# Substitutions in a nanobody directed at a Mitsuokella nucleotidyltransferase domain

The target is a nucleotidyltransferase domain-containing protein from Mitsuokella multacida. Its site combines a helix, a short strand and neighboring loops, offering aromatic, aliphatic and acidic side chains.

Target sequence: MKPKLPFLEGFIQDVKKIYGKDLKRMILFGSYARKEQTVDSDINIFVIVDDRLDSLKKKDNALYDASYELTLSSGVPVHPMAVSKTQFDKWKDVYPLYREVQKDGVVLYDADSRKDV

Starting nanobody (VHH): QVQLVESGGGLVQAGGSLRLSCAASGFTFGIVLTRWYRQAPGKEREWVAAIVISSGTAYYADSVKGRFTISRDNAKNTVYLQMNSLKPEDTAVYYCNVLRRVGRPIYAKYWGQGTQVTVSA

Here is the predicted structure of the unmutated complex.
């Protein structure tokens, strides 16, 4: 029997607290996104943040702590990866991981990063 | 490194009980989760139960809910699977798996060698 995706809402809210308005997108990728997960599969979550890389790294421990709480409550290892929006937009068609996220990813959260005034 | 030894398997008649043990040795810190899986001949490995080591919170596959109980003894670095009301369908090699946090956010996974459970009709 294929494992079900755990409830992610608490983790999404934690990540929103970490990055505030700078959080742009959260994307499930890998086997869970493709519905190919097995009992040994991990959950992978791509986090796009509109911030500089050095500022982003200062928040990595908070992100990892939030993912650890989800790991404990779900029984499945959860691996977040935060990237800057600028780097993602620049390299999204080059890096194999960024292409995978775009091809197979399932959007968990999407902030409107455009203003139509 | 962590080494895992499963024990407690054997032959039992349907309706009977067995208690499996998964004893961890080596490094004893950083263990987050212990899970039980099983694999019947010709079938894929399936998840059975999991326990969060720090809290004792337990999770079960639907096929074993109400019949199996996972528990821990942190002083002994040992996790137990109490299997009651056993059915022939429970016949399998049972494996324990340990998730150990070795960094932030780095995990290592460890597997035992398995213990055979056979439930006769």
């Amino acid at each position: 029997m294929k494992p079900k995706l755990p409830f992610l809402e608490g983790f999404i809210q934690d990540v929103k607290k970490i990055y505030g308005k700078d959080l742009k997108r959260m994307i499930l990728f890998g086997s869970y996104a493709r519905k190919e997960q097995t009992v040994d599969s991990d959950i992978n979550i791509f986090v796009i943040v509109d911030d500089r890389l050095d500022s982003l790294k200062k928040k990595d421990n908070a992100l990892y702590d939030a993912s650890y709480e989800l790991t404990l409550s779900s029984g499945v290892p959860v691996h977040p990866m935060a990237v800057s929006k600028t780097q993602f937009d620049k390299w999204k068609d080059v890096y194999p991981l960024y292409r995978e996220v775009q091809k197979d990813g399932v959007v968990l959260y999407d902030a409107d990063s455009r203003k139509d005034v | 490194q962590v080494q895992l030894v499963e024990s407690g398997g054997g032959l039992v008649q349907a309706g009977g009980s067995l208690r499996l043990s998964c004893a961890a040795s080596g490094f004893t810190f950083g263990i987050v989760l212990t899970r039980w899986y099983r694999q019947a001949p010709g079938k894929e490995r399936e998840w059975v139960a999991a326990i969060v080591i720090s809290s004792g919170t337990a999770y079960y596959a639907d096929s074993v809910k109400g019949r199996f109980t996972i528990s821990r003894d942190n002083a002994k670095n040992t996790v137990y699977l109490q299997m009651n009301s056993l059915k022939p369908e429970d016949t399998a090699v049972y494996y324990c798996n340990v998730l150990r946090r070795v960094g932030r956010p780095i995990y290592a996974k460890y597997w035992g060698q398995g213990t055979q459970v056979t439930v006769s009709a």

Residues are numbered sequentially along each chain, without an antibody numbering scheme. All structures and outcomes here are computed rather than measured. Each round alters the working design, the best so far, and is compared with it.

## Round 1: V32->E and P105->G

In the binder, V32 (CDR1) rests against target Y68, and P105 (CDR3) against target Y64. After both substitutions, how well does the nanobody bind?

Prediction: Probably about as well as before, so neither is kept. E32 retains the contact with Y68 and hydrogen-bonds to it. G105 loses Y64 but forms a backbone hydrogen bond to target H79. Gains and losses may cancel.

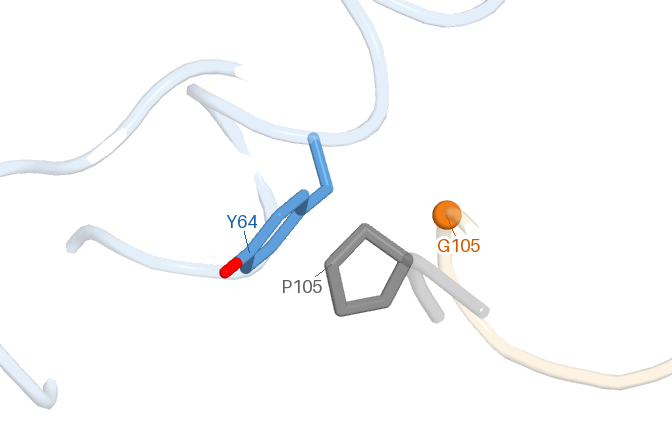
P105->G beside target Y64, with the old side chain gray, the new residue orange and the target blue. These views use one predicted model apiece and draw its polar contacts as dashes; the description keeps to bonds found in a majority of the models.

## Round 2: L99->R and Y107->F

In CDR3, L99 touches target P77, and Y107 lies against target Y68 and H79. How does this variant compare with the working design?

Prediction: It binds worse, with no reliable placement on the target. A charge beside P77 or the loss of the tyrosine hydroxyl could be responsible. The pair is discarded.

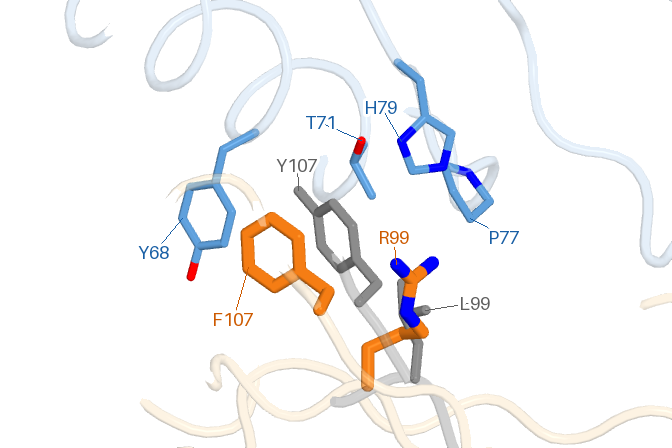
Y107->F and L99->R with target Y68, T71, P77 and H79.

## Round 3: L33->P and K109->R

CDR1's L33 touches target G75. CDR3's K109 forms salt bridges with target D40 and D42 and hydrogen-bonds to the D40 backbone. What happens to binding?

Prediction: It likely goes down, and both are dropped. The model settles on no convincing complex. Proline may distort CDR1, or arginine may fit the acidic loop poorly despite keeping the charge.

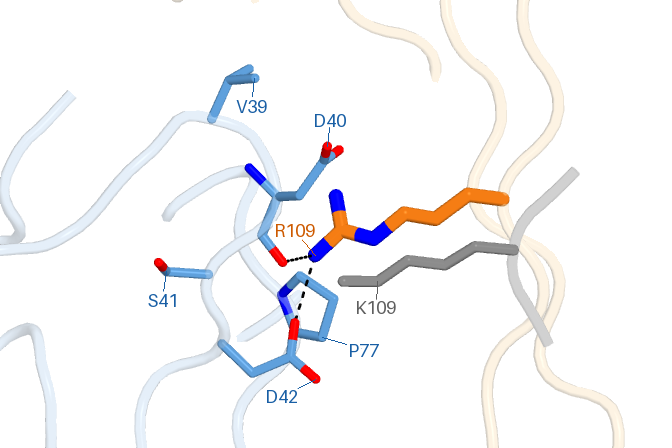
K109->R near target D40 and D42.

## Round 4: Y107->T

The binder's Y107 sets its ring against target Y68 and H79. Does threonine here reduce binding?

Prediction: Yes, it reduces it, and the binder's position becomes uncertain. Threonine has a hydroxyl but probably lacks the reach and flat surface to meet those rings. Y107 stays.

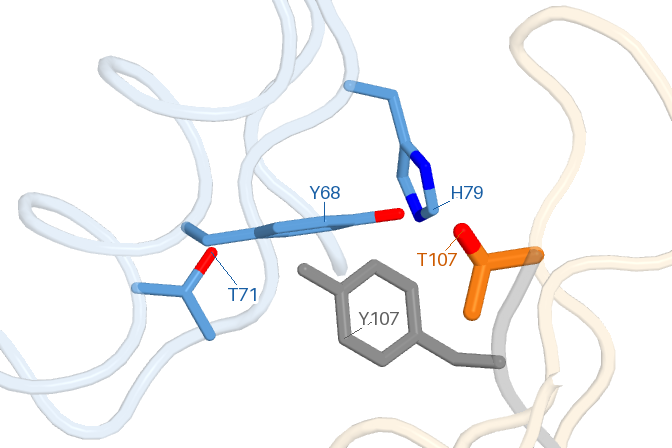
Y107->T with target Y68, T71 and H79.

## Round 5: Y59->R and L99->F

CDR2's Y59 only grazes target L72 and S73, while binder L99 meets target P77. After these substitutions, how well does the nanobody bind?

Prediction: Probably about as well as before, so the working design stands. R59 reaches target S74, and F99 spreads across target Y68, T71, P77 and H79. The backbones of binder I31 and R101 gain hydrogen bonds to Y68, while binder V32 loses touch with it. The contacts seem rearranged without net benefit.

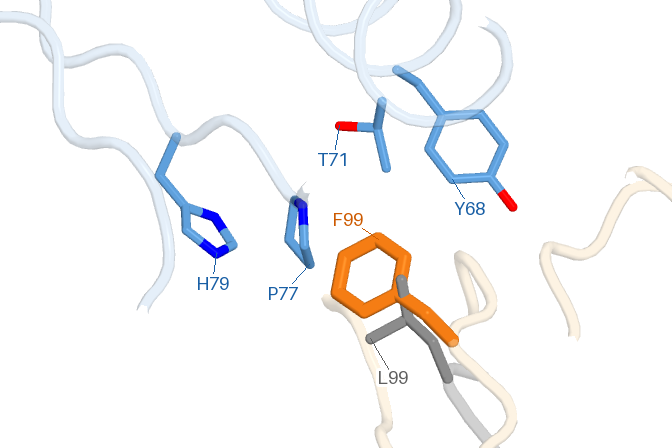
L99->F among target Y68, T71, P77 and H79.

## Round 6: Y107->D

Binder Y107 still adjoins target Y68 and H79. How does an aspartate variant compare?

Prediction: It binds worse, without a trustworthy docking arrangement, and is rejected. Like threonine, aspartate removes the ring, which suggests that short polar groups cannot replace this aromatic contact.

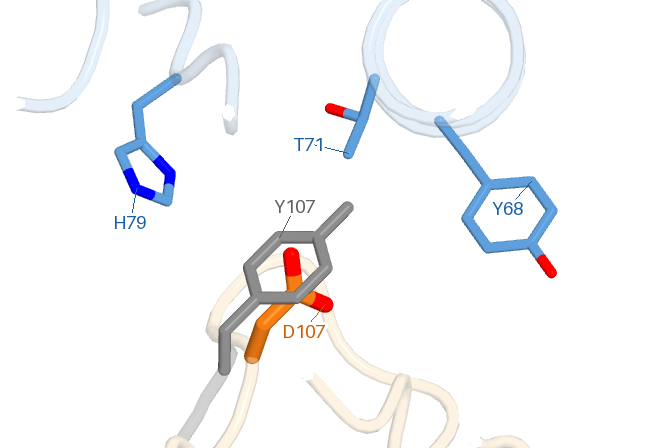
Y107->D with target Y68, T71 and H79.

## Round 7: R101->W and K109->N

CDR3's R101 lies against target Y68, and binder K109 pairs with target D40 and D42. What happens to binding?

Prediction: It likely goes down, and no clear binding mode emerges. Asparagine cannot form the salt bridges, and tryptophan may crowd Y68, though their effects cannot be separated. Neither is kept.

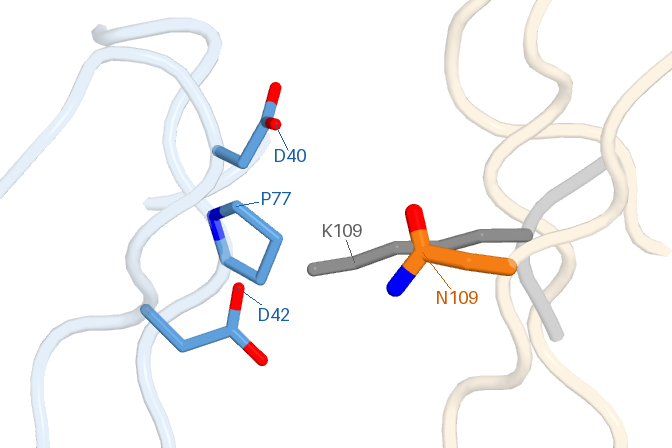
K109->N near target D40, D42 and P77.

## Round 8: R101->T and R104->Y

Binder R101 contacts target Y68. Nearby in CDR3, R104 touches target N61 and Y64 and forms a salt bridge with target D65. Do these substitutions reduce binding?

Prediction: Yes, they reduce it, leaving the complex poorly defined. Removing two positive charges, one paired with D65, plausibly loosens the loop's hold on the helix. Both arginines remain.

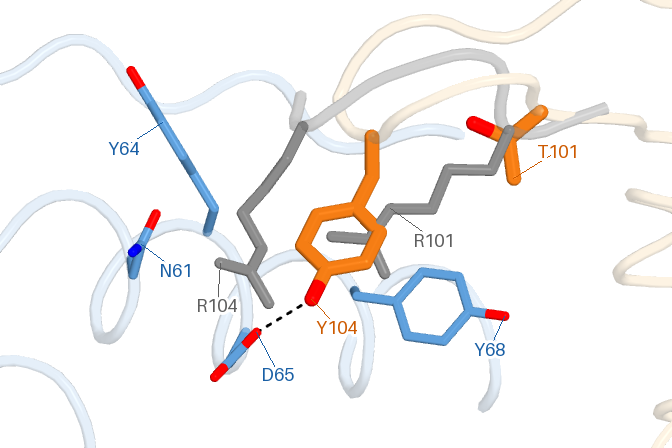
R104->Y and R101->T with target N61, Y64, D65 and Y68.

## Round 9: T34->V and L99->I

CDR1's T34 has no consistent target contact, and binder L99 touches target P77. After both substitutions, how well does the nanobody bind?

Prediction: Probably far better than before, and both enter the working design. V34 still makes no lasting contact, and I99 still meets P77. Elsewhere, binder L33 gains target T71, and framework W111 settles against target V39 and hydrogen-bonds to target D40. The new side chains may seat the nanobody better, but neither can be credited alone.

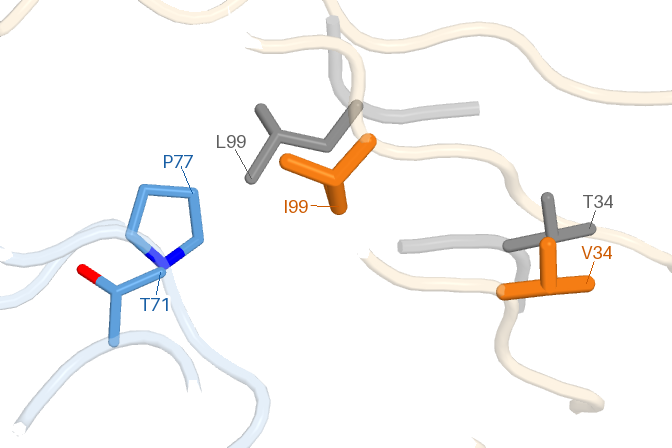
L99->I and T34->V with target T71 and P77.

## Round 10: V52->N

CDR2's V52 leans on target L72. How does the asparagine variant compare?

Prediction: It binds comparably. N52 also contacts L72, suggesting that this position tolerates a small polar side chain. V52 is retained.

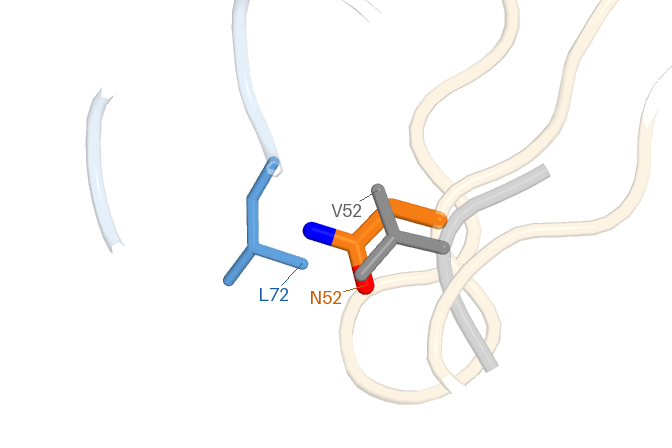
V52->N beside target L72.

## Round 11: V32->T

Binder V32 sits against target Y68. What happens to binding with threonine?

Prediction: It likely falls sharply, so V32 stays. T32 no longer holds the contact with Y68. Exchanging a methyl for a hydroxyl probably spoils a close nonpolar fit. The longer glutamate of round 1 could still reach the ring, so polarity alone may not be the problem.

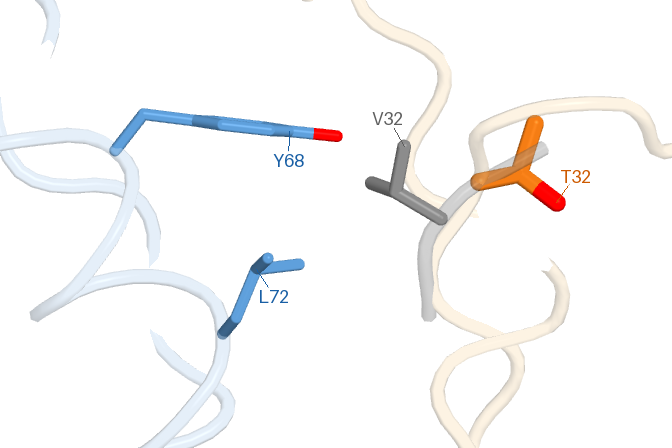
V32->T near target Y68 and L72.

## Round 12: P105->I

Binder P105 touches target Y64. Does isoleucine here reduce binding?

Prediction: No, it increases it, and I105 is carried forward. It keeps Y64, adds target P80 and makes a backbone hydrogen bond to target H79. Glycine made that bond too, so combining it with side-chain contact may be what helps.

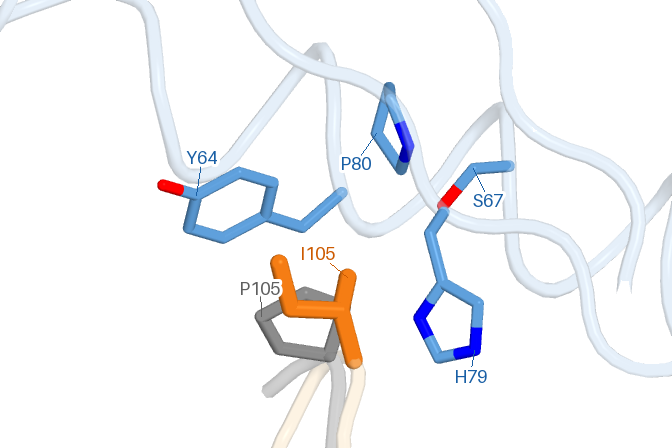
P105->I with target Y64, S67, H79 and P80.

## Round 13: Y59->W and I105->L

Binder Y59 now touches target M1 and S73 and hydrogen-bonds to the backbone of target L72. Binder I105 contacts target Y64, H79 and P80. After these substitutions, how well does the nanobody bind?

Prediction: Probably far less well than before, and both are discarded. L105 preserves isoleucine's contacts, while W59 keeps M1 and S73 but loses the hydrogen bond. Tryptophan's bulk or leucine's different branching may be at fault, but the contacts do not settle it.

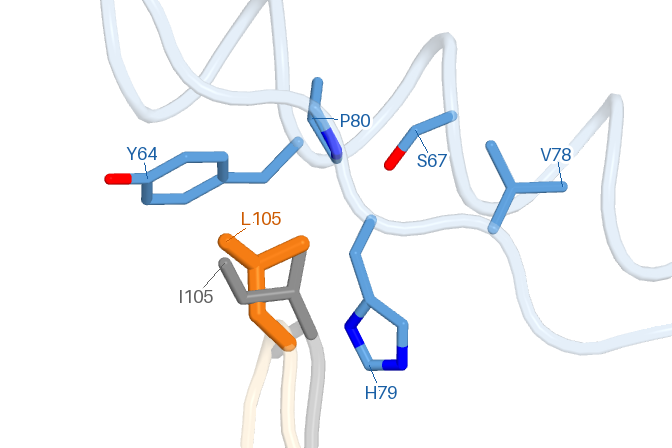
I105->L with target Y64, H79 and P80.

## Round 14: V52->N

Binder V52 still meets target L72, and the working design now carries I105. How does asparagine compare in this setting?

Prediction: It again binds comparably and is not adopted. N52 only brushes L72, and binder Y59 loses its hydrogen bond to that residue's backbone. Neither interaction appears essential.

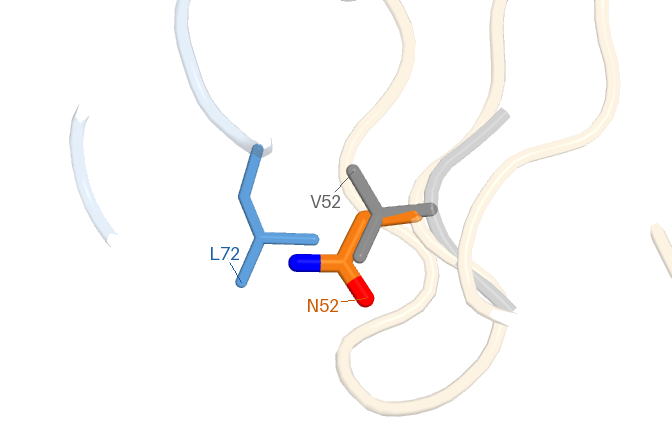
V52->N next to target L72.

## Round 15: Y59->N

Binder Y59 contacts target M1 and S73 and hydrogen-bonds to the backbone of target L72. What happens to binding with asparagine?

Prediction: It likely goes up, and N59 joins the working design. It retains just a glancing contact with S73, so the contacts do not explain the gain. A smaller residue may ease crowding, which would fit the results with arginine and tryptophan, though neither was tested alone.

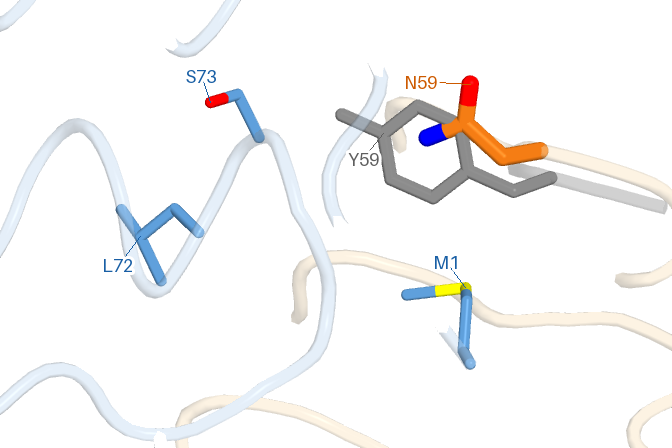
Y59->N near target M1, L72 and S73.

## Round 16: R104->K and I105->N

Binder R104 touches target N61 and Y64 and pairs with target D65. Binder I105 lies against target Y64 and P80, its backbone bonded to target H79. Do these substitutions reduce binding?

Prediction: No, they increase it, and both are kept. K104 preserves arginine's contacts. N105 retains Y64 and the backbone bond, and trades nonpolar contact with P80 for hydrogen bonds to H79 and the P80 backbone. An amide plausibly suits this strand's polar groups, although lysine may contribute too.

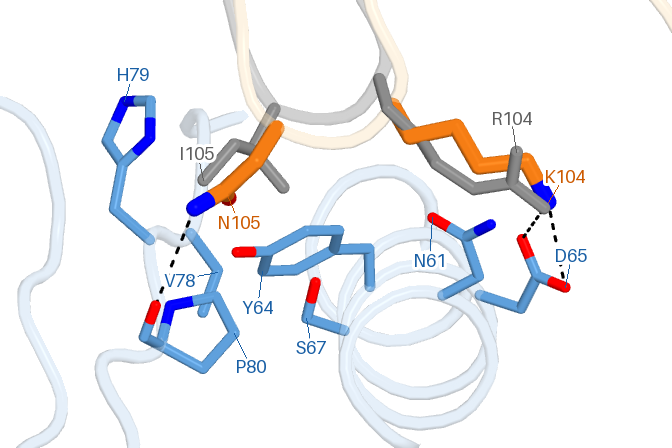
I105->N and R104->K with target N61, Y64, D65, H79 and P80.

## Round 17: L33->M and R101->Y

Binder L33 touches target T71 and G75, and binder R101 touches target Y68. After both substitutions, how well does the nanobody bind?

Prediction: Probably far less well than before, so neither is retained. M33 keeps G75 but exchanges T71 for target L72, while Y101 stays against Y68. The binder shifts, and its K104 loses target N61, Y64 and the D65 salt bridge. That displacement probably accounts for much of the cost.

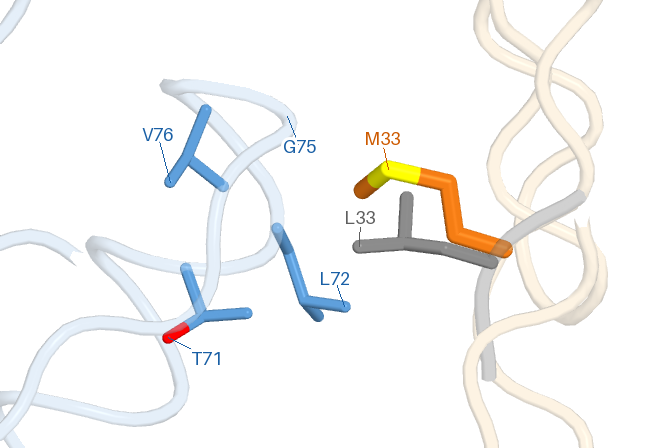
L33->M with target T71, L72, G75 and V76.

## Round 18: F29->S and N105->P

CDR1's F29 has no persistent target contact. Binder N105 touches target Y64 and hydrogen-bonds to target H79 and P80. How does this variant compare?

Prediction: It binds far worse and is rejected. S29 also stays clear of the target. P105 meets Y64 and P80 and keeps the backbone bond to H79, but asparagine's other hydrogen bonds vanish, and binder K104 loses target N61. These losses may explain the drop, or removing F29 may unsettle CDR1.

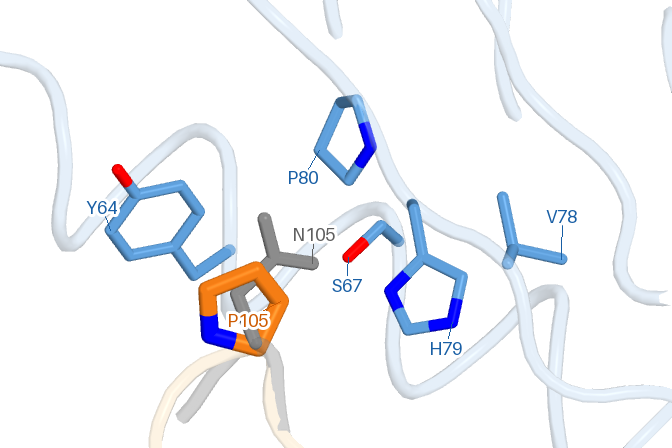
N105->P with target Y64, H79 and P80.

## The final design

The best design comes from round 16 and carries T34->V, Y59->N, L99->I, R104->K and P105->N. It is predicted to bind far better than the starting nanobody, with a confidently modelled interface.

Final sequence: QVQLVESGGGLVQAGGSLRLSCAASGFTFGIVLVRWYRQAPGKEREWVAAIVISSGTANYADSVKGRFTISRDNAKNTVYLQMNSLKPEDTAVYYCNVIRRVGKNIYAKYWGQGTQVTVSA

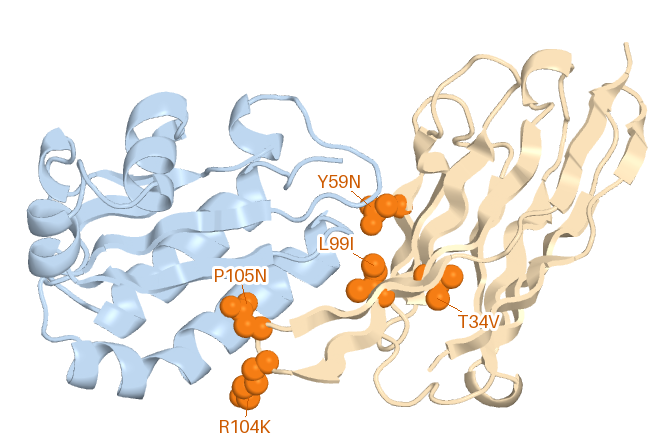
The final complex, with the target pale blue, the binder pale orange and side chains that differ from the start shown as orange spheres.

## What this target wants from a binder

Along the target's helix, the predictions favor surrounding Y68 with binder V32, R101 and Y107, the last also meeting target T71, P77 and H79. They favor a positive side chain at binder 104 for target D65, and lysine at 109 for the loop holding target D40 and D42. Framework Y37, R45 and W111 cover target V39.

Binder 105 does best in the models with a side chain that engages both target Y64 and the H79–P80 strand: isoleucine helps, and asparagine alongside K104 does better. Aliphatic residues suit binder 33, beside target T71 and G75, and binder 99, beside target P77, with I99 favored together with V34. Position 59 prefers the smaller asparagine to tyrosine, while 52 accepts valine or asparagine.

The predictions argue most directly against threonine at 32 and short polar residues at 107. Replacing L33, R101 or K109, removing the charge at 104, or introducing R99, W59 or S29 also looks risky, although that evidence comes only from paired substitutions.